# Nanobody designs against a Planctomycetia plasmid stabilization protein

The target, a plasmid stabilization protein from Planctomycetia: MSYEIKLTRRALDDLDRLAGESRAEIDHLTRRFFEALARLEAMPLSCGLAYEDRLFREEIRHLLFKVHKGRSFRALFSIRGDAVWVLAVRGPGERPIRPEDLDD

The starting nanobody, numbered sequentially along its chain: EVQLQASGGGFVQPGGSLRLSCAASGYSASSYLIGWFRQAPGKEREFVSAIIRFGGGTTYYADSVKGRFTISRDNSKNTVYLQMNSLRAEDTATYYCAPLLSYGPRRASDEAAYWGQGTQVTVSS

Folding the sequences together gives this model.
Amino acid sequence: MSYEIKLTRRALDDLDRLAGESRAEIDHLTRRFFEALARLEAMPLSCGLAYEDRLFREEIRHLLFKVHKGRSFRALFSIRGDAVWVLAVRGPGERPIRPEDLDD
Amino acid sequence: EVQLQASGGGFVQPGGSLRLSCAASGYSASSYLIGWFRQAPGKEREFVSAIIRFGGGTTYYADSVKGRFTISRDNSKNTVYLQMNSLRAEDTATYYCAPLLSYGPRRASDEAAYWGQGTQVTVSS
């Protein structure tokens, strides 16, 4: 069974924020992100619980992916039926996100 | 934000062909999943086709266009194409390209991050 991937506006904005104004960095970060999403299409439960999980009413997991040498980026997601919702992307060293950070 | 510009529309006889282009004016994560939609007068905008702009380029098609339309990309030109063959009168519509917010095995999303201007396709004798 494969899952539908749903991207929030916030998650895409996070990628642009993390890449800054550099074309090369936007291309690299976004490519690595979308390559990593294949794991969410196939096996989202293979990803562990996010640090943020206990702050949310629903289960929050994170997908770690590398863009550069060193510490990983994190795609925060939840599983809702047969879809995986990517809620936010965190760069290395960024603080854990809180539920109010995801409110519009 | 990156602007997506659809172009290449025109008048064509039934059975004819057109190629639409969707050129991005810049670079953003939001432009890596691109879809084509169309809207005829008095009708709801409907999904046509989508492509992921990296790797092997997974593609999606509405049932009404499968086998007749082909979506492709040229990343060096930051452009996605929709080749439309065997055109029919019911393909007459304004065609839009837009960045999508979802993808998956059942269908590509019918929700876009934002909408640009469209290009008119008219299939008539």
């Amino acid at each position: 069974m494969s899952y539908e991937i749903k991207l929030t506006r916030r998650a895409l904005d996070d990628l642009d924020r993390l890449a800054g104004e550099s074309r090369a960095e936007i291309d690299h970060l976004t490519r690595r992100f979308f390559e990593a999403l294949a794991r969410l299409e196939a096996m989202p439960l293979s990803c562990g619980l996010a640090y943020e999980d206990r702050l949310f009413r629903e289960e929050i997991r994170h997908l770690l992916f590398k863009v550069h040498k060193g510490r990983s980026f994190r795609a925060l997601f939840s599983i809702r039926g047969d879809a995986v919702w990517v809620l936010a992307v965190r760069g290395p060293g960024e603080r854990p996100i809180r539920p109010e950070d995801l409110d519009d | 934000e990156v602007q997506l510009q659809a172009s290449g529309g025109g008048f064509v006889q039934p059975g004819g062909s057109l190629r639409l282009s969707c050129a991005a004016s810049g670079y953003s994560a939001s432009s890596y999943l691109i879809g084509w939609f169309r809207q005829a007068p008095g009708k709801e905008r409907e999904f046509v086709s989508a492509i992921i702009r990296f790797g092997g380029g997974t593609t999606y098609y509405a049932d009404s266009v499968k086998g007749r339309f082909t979506i492709s990309r040229d990343n060096s030109k930051n452009t996605v194409y929709l080749q439309m063959n065997s055109l029919r009168a019911e393909d007459t519509a304004t065609y839009y390209c837009a960045p999508l917010l979802s993808y998956g095995p059942r269908r590509a999303s019918d929700e876009a991050a934002y909408w640009g201007q469209g290009t008119q396709v008219t299939v008539s004798s």

All structures and outcomes here are model predictions rather than experimental results.

## CDR3 and the target's N-terminal strand

The first design changes the binder's tyrosine 103 to lysine, for a large predicted loss. In the starting nanobody, Tyr103 pairs its backbone with target Ile5 and lays its ring against Ile5, Phe34, Leu37 and Glu41. The variant has no reliable pose. Lysine might seem a good partner for Glu41, but this patch is mostly nonpolar and probably suits a ring better than a charge.

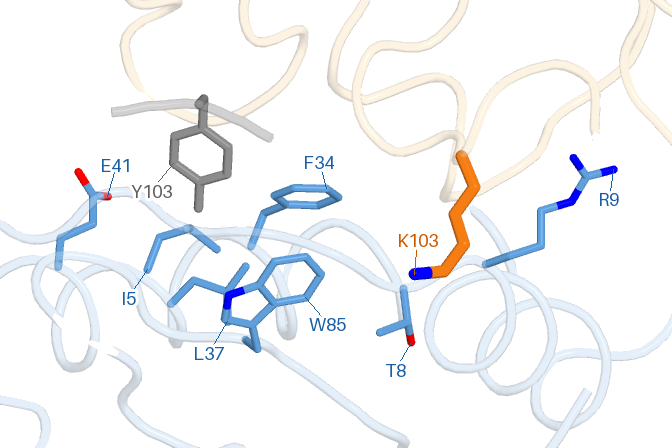
Tyrosine 103 to lysine, overlaid on the earlier pose near target Ile5, Phe34, Leu37 and Glu41, with the old side chain gray, the new one orange and target residues blue. Dashes in these pictures mark polar contacts in a single prediction; the text goes by what most predictions agree on, which may be fewer bonds.

Next come leucine 101 to valine, serine 102 to alanine, tyrosine 103 to leucine and glycine 104 to aspartate, together a large predicted loss. In the current lead, binder Leu101 and Tyr103 make backbone hydrogen bonds to target Leu7 and Ile5, much as neighboring strands do, while Ser102 bonds to target Glu4. The variant cannot be placed with confidence, and no one substitution can be blamed.

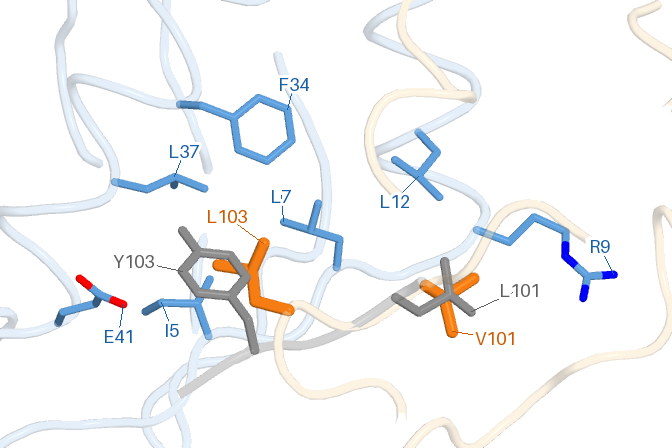
Tyrosine 103 to leucine and leucine 101 to valine, with target Ile5, Leu7, Phe34 and Leu37.

With alanine 29 to tyrosine, serine 102 to threonine, proline 105 to arginine and arginine 106 to tyrosine, the nanobody is expected to be a much weaker binder. The original residues touch separate places on the target: Ala29 meets Leu15 and Asp16, Ser102 meets Glu4 and Lys6, Pro105 rests on Ser2, and Arg106 forms a salt bridge with Asp82. Again the pose is too uncertain to show what the replacements do.

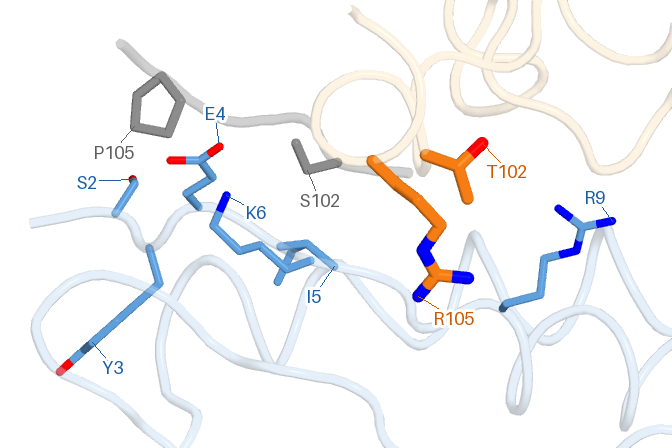
Proline 105 to arginine and serine 102 to threonine, overlaid on the earlier pose beside target Ser2, Glu4 and Lys6.

Proline 105 to phenylalanine, on its own, gives a predicted loss. The new ring sits on target Ser2 just as proline does. Further off, binder Ile52 gains contact with target Phe34, while binder Tyr32 loses its hydrogen bond and packing with target Asp27. Proline restricts the backbone, so its value may lie in shaping the loop.

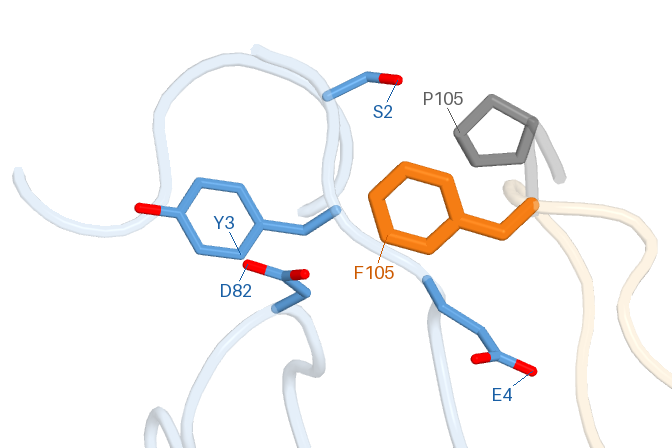
Proline 105 to phenylalanine, with target Ser2, Tyr3, Glu4 and Asp82.

Changing glycine 104 to phenylalanine is expected to make a weaker binder. Glycine only grazes target Tyr3 and Glu4, whereas the ring packs against Glu4. However, binder Ser102 and Pro105 come away from target Lys6 and Ser2, and binder Ser28 loses its hydrogen bond to target Asp16. A side chain here seems to disturb more than it adds.

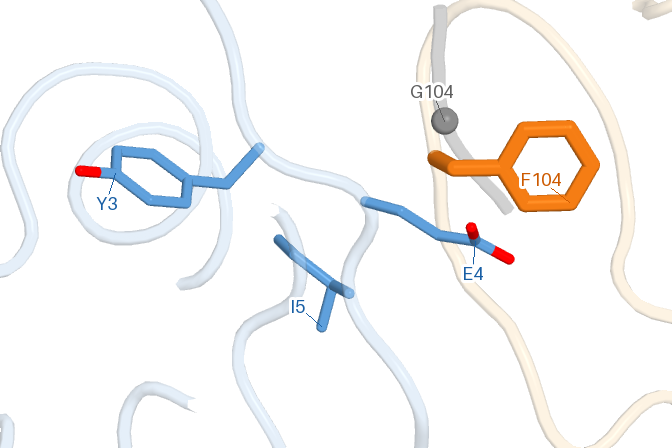
Glycine 104 to phenylalanine, beside target Tyr3, Glu4 and Ile5.

## CDR2, CDR1 and the target's helices

In CDR2, threonine 58 to arginine brings a predicted gain. Threonine has no lasting contact with the target, but the longer, positively charged arginine forms a salt bridge with target Glu41. That new pairing is the likely source of the gain, and the design becomes the current lead.

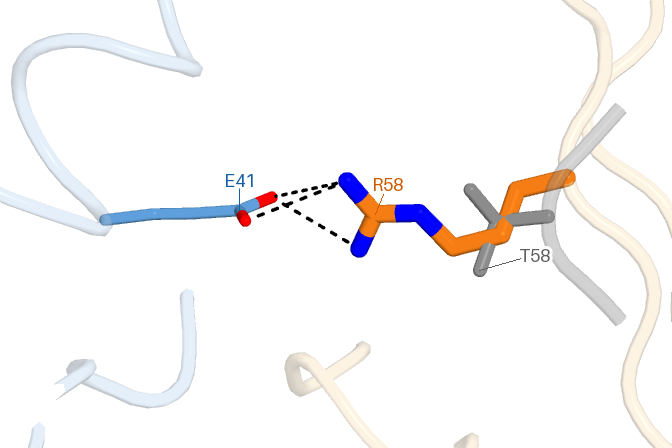
Threonine 58 to arginine, with target Glu41.

Serine 30 to tyrosine, made with Arg58 in place, is expected to give a stronger binder. Serine hardly reaches target Leu12. Tyrosine packs on Leu12 and Asp13 and hydrogen-bonds to both Asp13 and the backbone of target Arg9, so a ring with a polar tip appears well matched to this mixed surface. Binder Ala29 also gains target Leu12, and the backbone of binder Ala113 bonds to Arg9. Binder Phe54 and Asn75 give up contacts with target Arg31 and Arg23. The current lead now carries Tyr30 and Arg58.

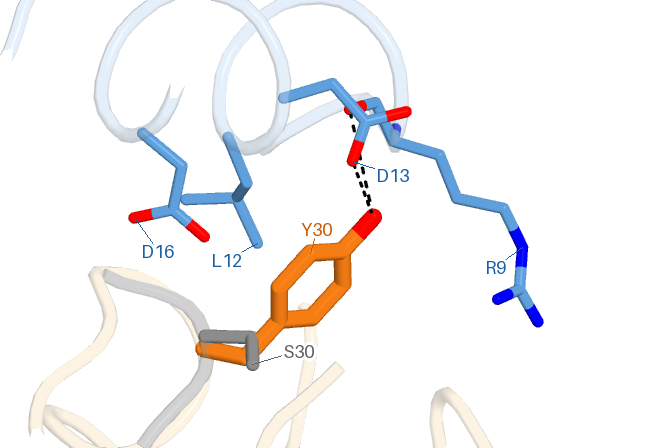
Serine 30 to tyrosine, with target Arg9, Leu12, Asp13 and Asp16.

## The strand and helix contacts together

A design combining tyrosine 27 to methionine, serine 28 to histidine, tyrosine 103 to leucine and glycine 104 to tyrosine shows a large predicted loss. Met27 keeps target Arg23 but loses Ile26, and His28 preserves the hydrogen bond to target Asp16. Leu103 retains the backbone pairing and packs on target Ile5, Phe34 and Leu37, where the current lead's tyrosine packs only on Ile5. Tyr104 meets target Glu4, and the binder's contacts with Lys6 and Ser2 disappear, as they do with phenylalanine there. Position 104 is therefore a suspect, though the contacts do not explain the size of the loss.

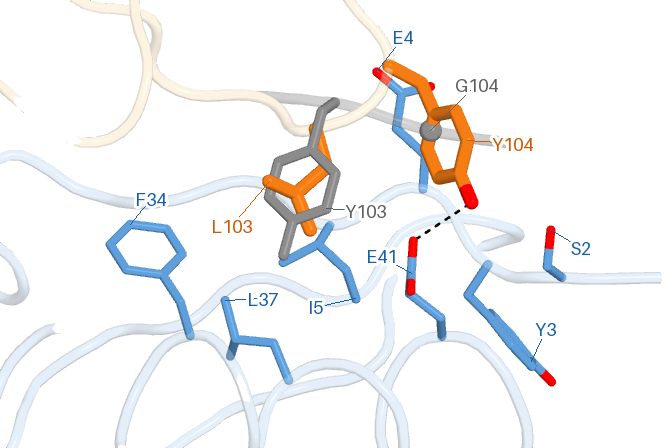
Tyrosine 103 to leucine and glycine 104 to tyrosine, with target Glu4, Ile5, Phe34 and Leu37.

Tyrosine 103 to arginine is expected to make a much weaker binder. The pose shifts, and Arg103 leaves target Ile5 for the target's C-terminal Asp104, coming close to the like charge of target Arg80. Binder Ser102 picks up a hydrogen bond to the backbone of target Leu7, but the original backbone pairing through binder residues 101 and 103 is gone. Together with the lysine result, this suggests that the site does not accept a positive charge.

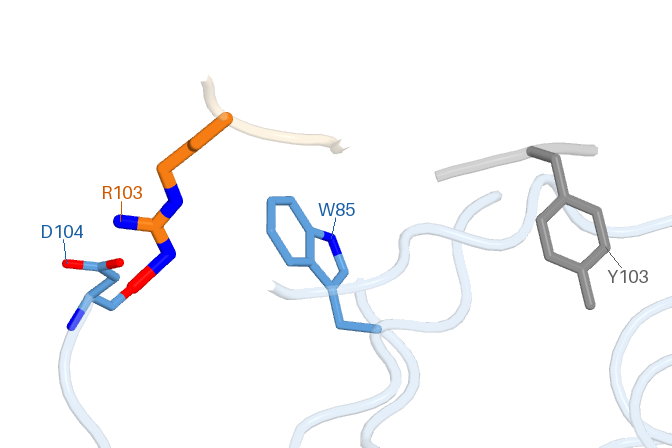
Tyrosine 103 to arginine, with the old binder overlaid on the new pose and target Trp85 and Asp104 drawn.

## CDR1 along the helical face

Tyrosine 27 to phenylalanine leaves predicted binding essentially unchanged. The current lead's tyrosine packs on target Arg23 and Ile26, and phenylalanine keeps only Arg23. Neither the hydroxyl nor the Ile26 contact seems to matter much, and Tyr27 stays.

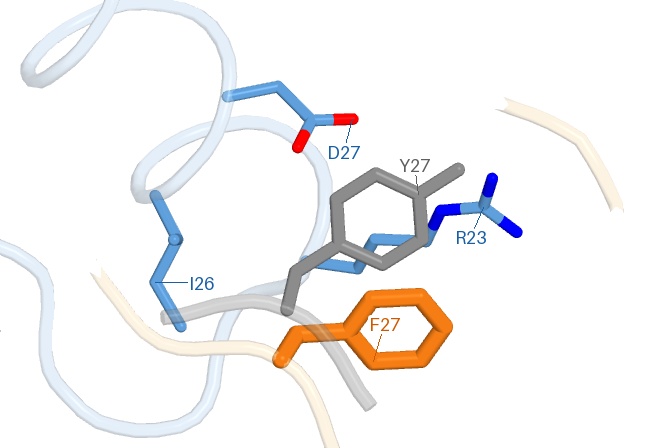
Tyrosine 27 to phenylalanine, with target Arg23, Ile26 and Asp27.

For tyrosine 32 to histidine, the prediction is about level with the current lead. The smaller ring keeps target Phe34 and exchanges Thr30 for Leu7 and Leu12. Binder Phe54 takes over the Thr30 contact, and binder Arg53 forms a salt bridge with target Asp27 while approaching the positive Arg23. These changes may simply cancel, and the substitution is not kept.

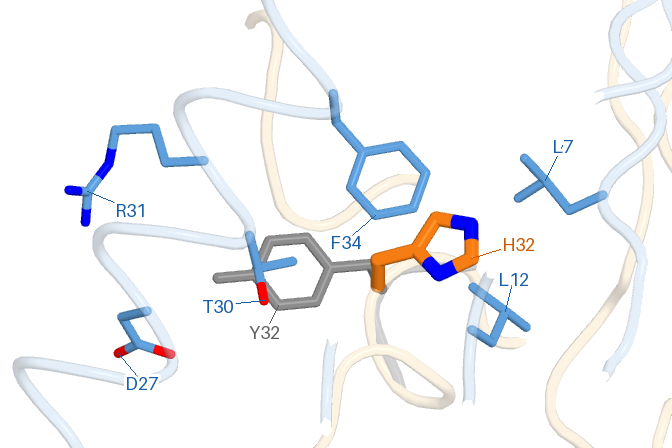
Tyrosine 32 to histidine, with target Leu7, Leu12, Thr30 and Phe34.

Tyrosine 27 to phenylalanine returns alongside tyrosine 30 to lysine, glycine 104 to aspartate and proline 105 to threonine, and the result is a large predicted loss. Phe27 keeps the packing of tyrosine. Lys30 trades the old hydrogen bonds for salt bridges with target Asp13 and Asp16, and Thr105 bonds to target Tyr3 and Glu41. But the binder's new Asp104 lies against the like charge of target Glu4, the pose shifts, and binder Leu101 loses its backbone bond to target Leu7. Since Phe27 is neutral alone, the cause probably lies among the other three.

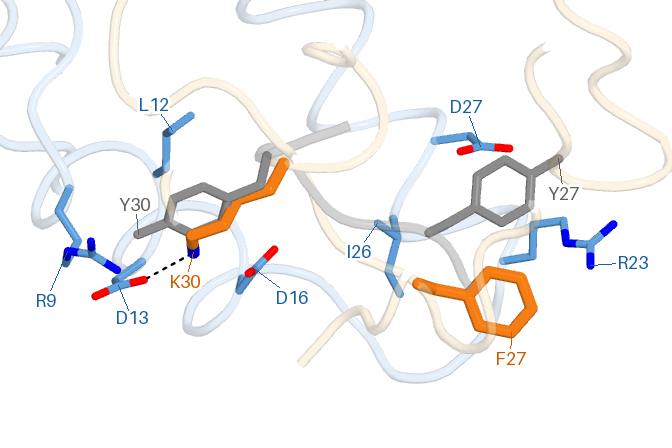
Tyrosine 30 to lysine and tyrosine 27 to phenylalanine, with target Leu12, Asp13, Asp16, Arg23 and Ile26.

Replacing the ring altogether, tyrosine 27 to glutamine, makes no appreciable predicted difference. Glutamine packs on target Arg23 and Ile26 as tyrosine does, so the position evidently does not need an aromatic residue. The current lead stands.

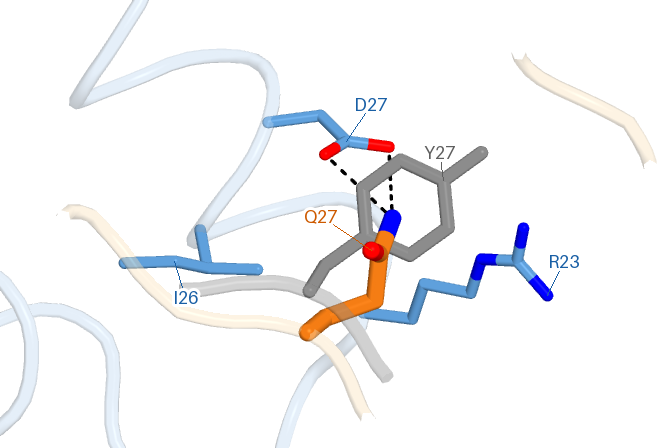
Tyrosine 27 to glutamine, with target Arg23, Ile26 and Asp27.

## All three loops and the surface around Phe34

Alanine 29 to phenylalanine, tyrosine 32 to methionine, serine 102 to tyrosine and arginine 107 to histidine add up to a predicted loss. Phe29 keeps its backbone bond to target Asp16 and, leaving Leu12, spreads over target Leu15, Leu29, Thr30 and Phe33. Met32 retains target Thr30 and Phe34, Tyr102 adds packing on target Glu4 to that on Lys6, and His107 loses arginine's faint touch on Glu4. The contacts look richer and offer no clear reason for the outcome.

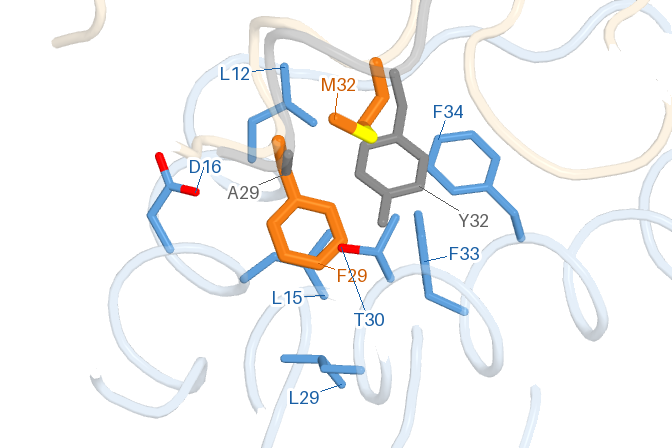
Alanine 29 to phenylalanine and tyrosine 32 to methionine, with target Leu15, Asp16, Thr30, Phe33 and Phe34.

The design with tyrosine 32 to glycine, arginine 58 to isoleucine, leucine 101 to isoleucine and glycine 104 to threonine is expected to be a weaker binder. Gly32 only skims target Thr30 and Phe34, although binder Leu33, Ile52 and Phe54 fill in there. Ile58 gives up the salt bridge with target Glu41, while Ile101 keeps the backbone bond to target Leu7. Thr104 packs on target Glu4, and binder Pro105 again leaves target Ser2. The missing salt bridge and the side chain at 104 are both plausible causes, given the single substitutions at those positions.

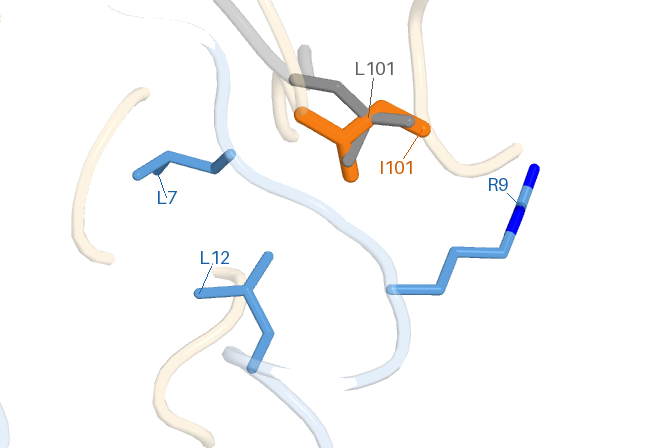
Leucine 101 to isoleucine, with target Leu7, Arg9 and Leu12.

Tyrosine 32 to lysine, leucine 33 to asparagine, arginine 53 to tyrosine and phenylalanine 54 to glycine together yield a predicted gain. Lys32 preserves the packing on target Thr30 and Phe34, presumably through its hydrocarbon stem, and adds a salt bridge with target Asp27. Positions 33 and 53 have no steady contacts in the current lead, but Asn33 now meets Phe34 and Tyr53 covers target Thr30, Arg31 and Phe34. Removing the ring at 54, which only brushes Asp27, may make room for this. Binder Asn75 also regains its backbone hydrogen bond to target Arg23. The credit belongs to the group, and all four substitutions are kept.

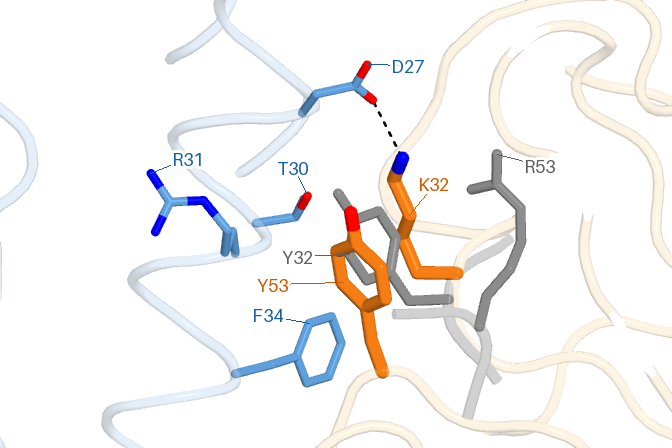
Tyrosine 32 to lysine and arginine 53 to tyrosine, with target Asp27, Thr30, Arg31 and Phe34.

## What the target wants from a binder

The best design differs from the start by Tyr30, Lys32, Asn33, Tyr53, Gly54 and Arg58. Its interface is modelled with confidence, and it is expected to be a much stronger binder than the starting nanobody.

Its sequence is: EVQLQASGGGFVQPGGSLRLSCAASGYSAYSKNIGWFRQAPGKEREFVSAIIYGGGGRTYYADSVKGRFTISRDNSKNTVYLQMNSLRAEDTATYYCAPLLSYGPRRASDEAAYWGQGTQVTVSS

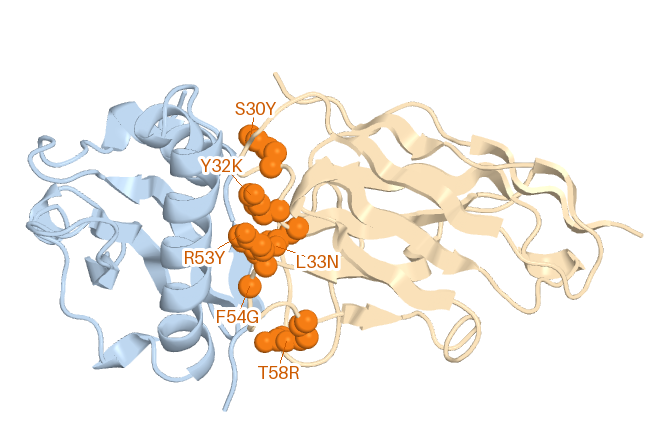
The final complex, with the target pale blue, the binder pale orange and side chains that differ from the start as orange spheres.

Along the target's strand, the predictions favor preserving CDR3: backbone pairing from binder Leu101 and Tyr103 to target Leu7 and Ile5, tyrosine's uncharged ring at 103, glycine at 104 and proline at 105. They argue against a positive charge at 103 and a bulky ring at 104 or 105. Every design with a side chain at 104 shows a predicted loss, though only phenylalanine is tested alone.

On the helices, the predictions favor side chains that reach unused surface with matching chemistry: arginine at binder position 58 for target Glu41, and tyrosine at 30 to pack on target Leu12 and bond to Asp13. As a set, binder Lys32, Asn33, Tyr53 and Gly54 suit the face formed by target Asp27, Thr30, Arg31 and Phe34. Binder Ser28 and Ala29 hold target Asp16, and rings at 29 appear only in combinations with predicted losses. Position 27 is permissive, accepting tyrosine, phenylalanine or glutamine. Above all, the predictions favor adding contacts on the helices while leaving the strand pairing and the shape of CDR3 undisturbed.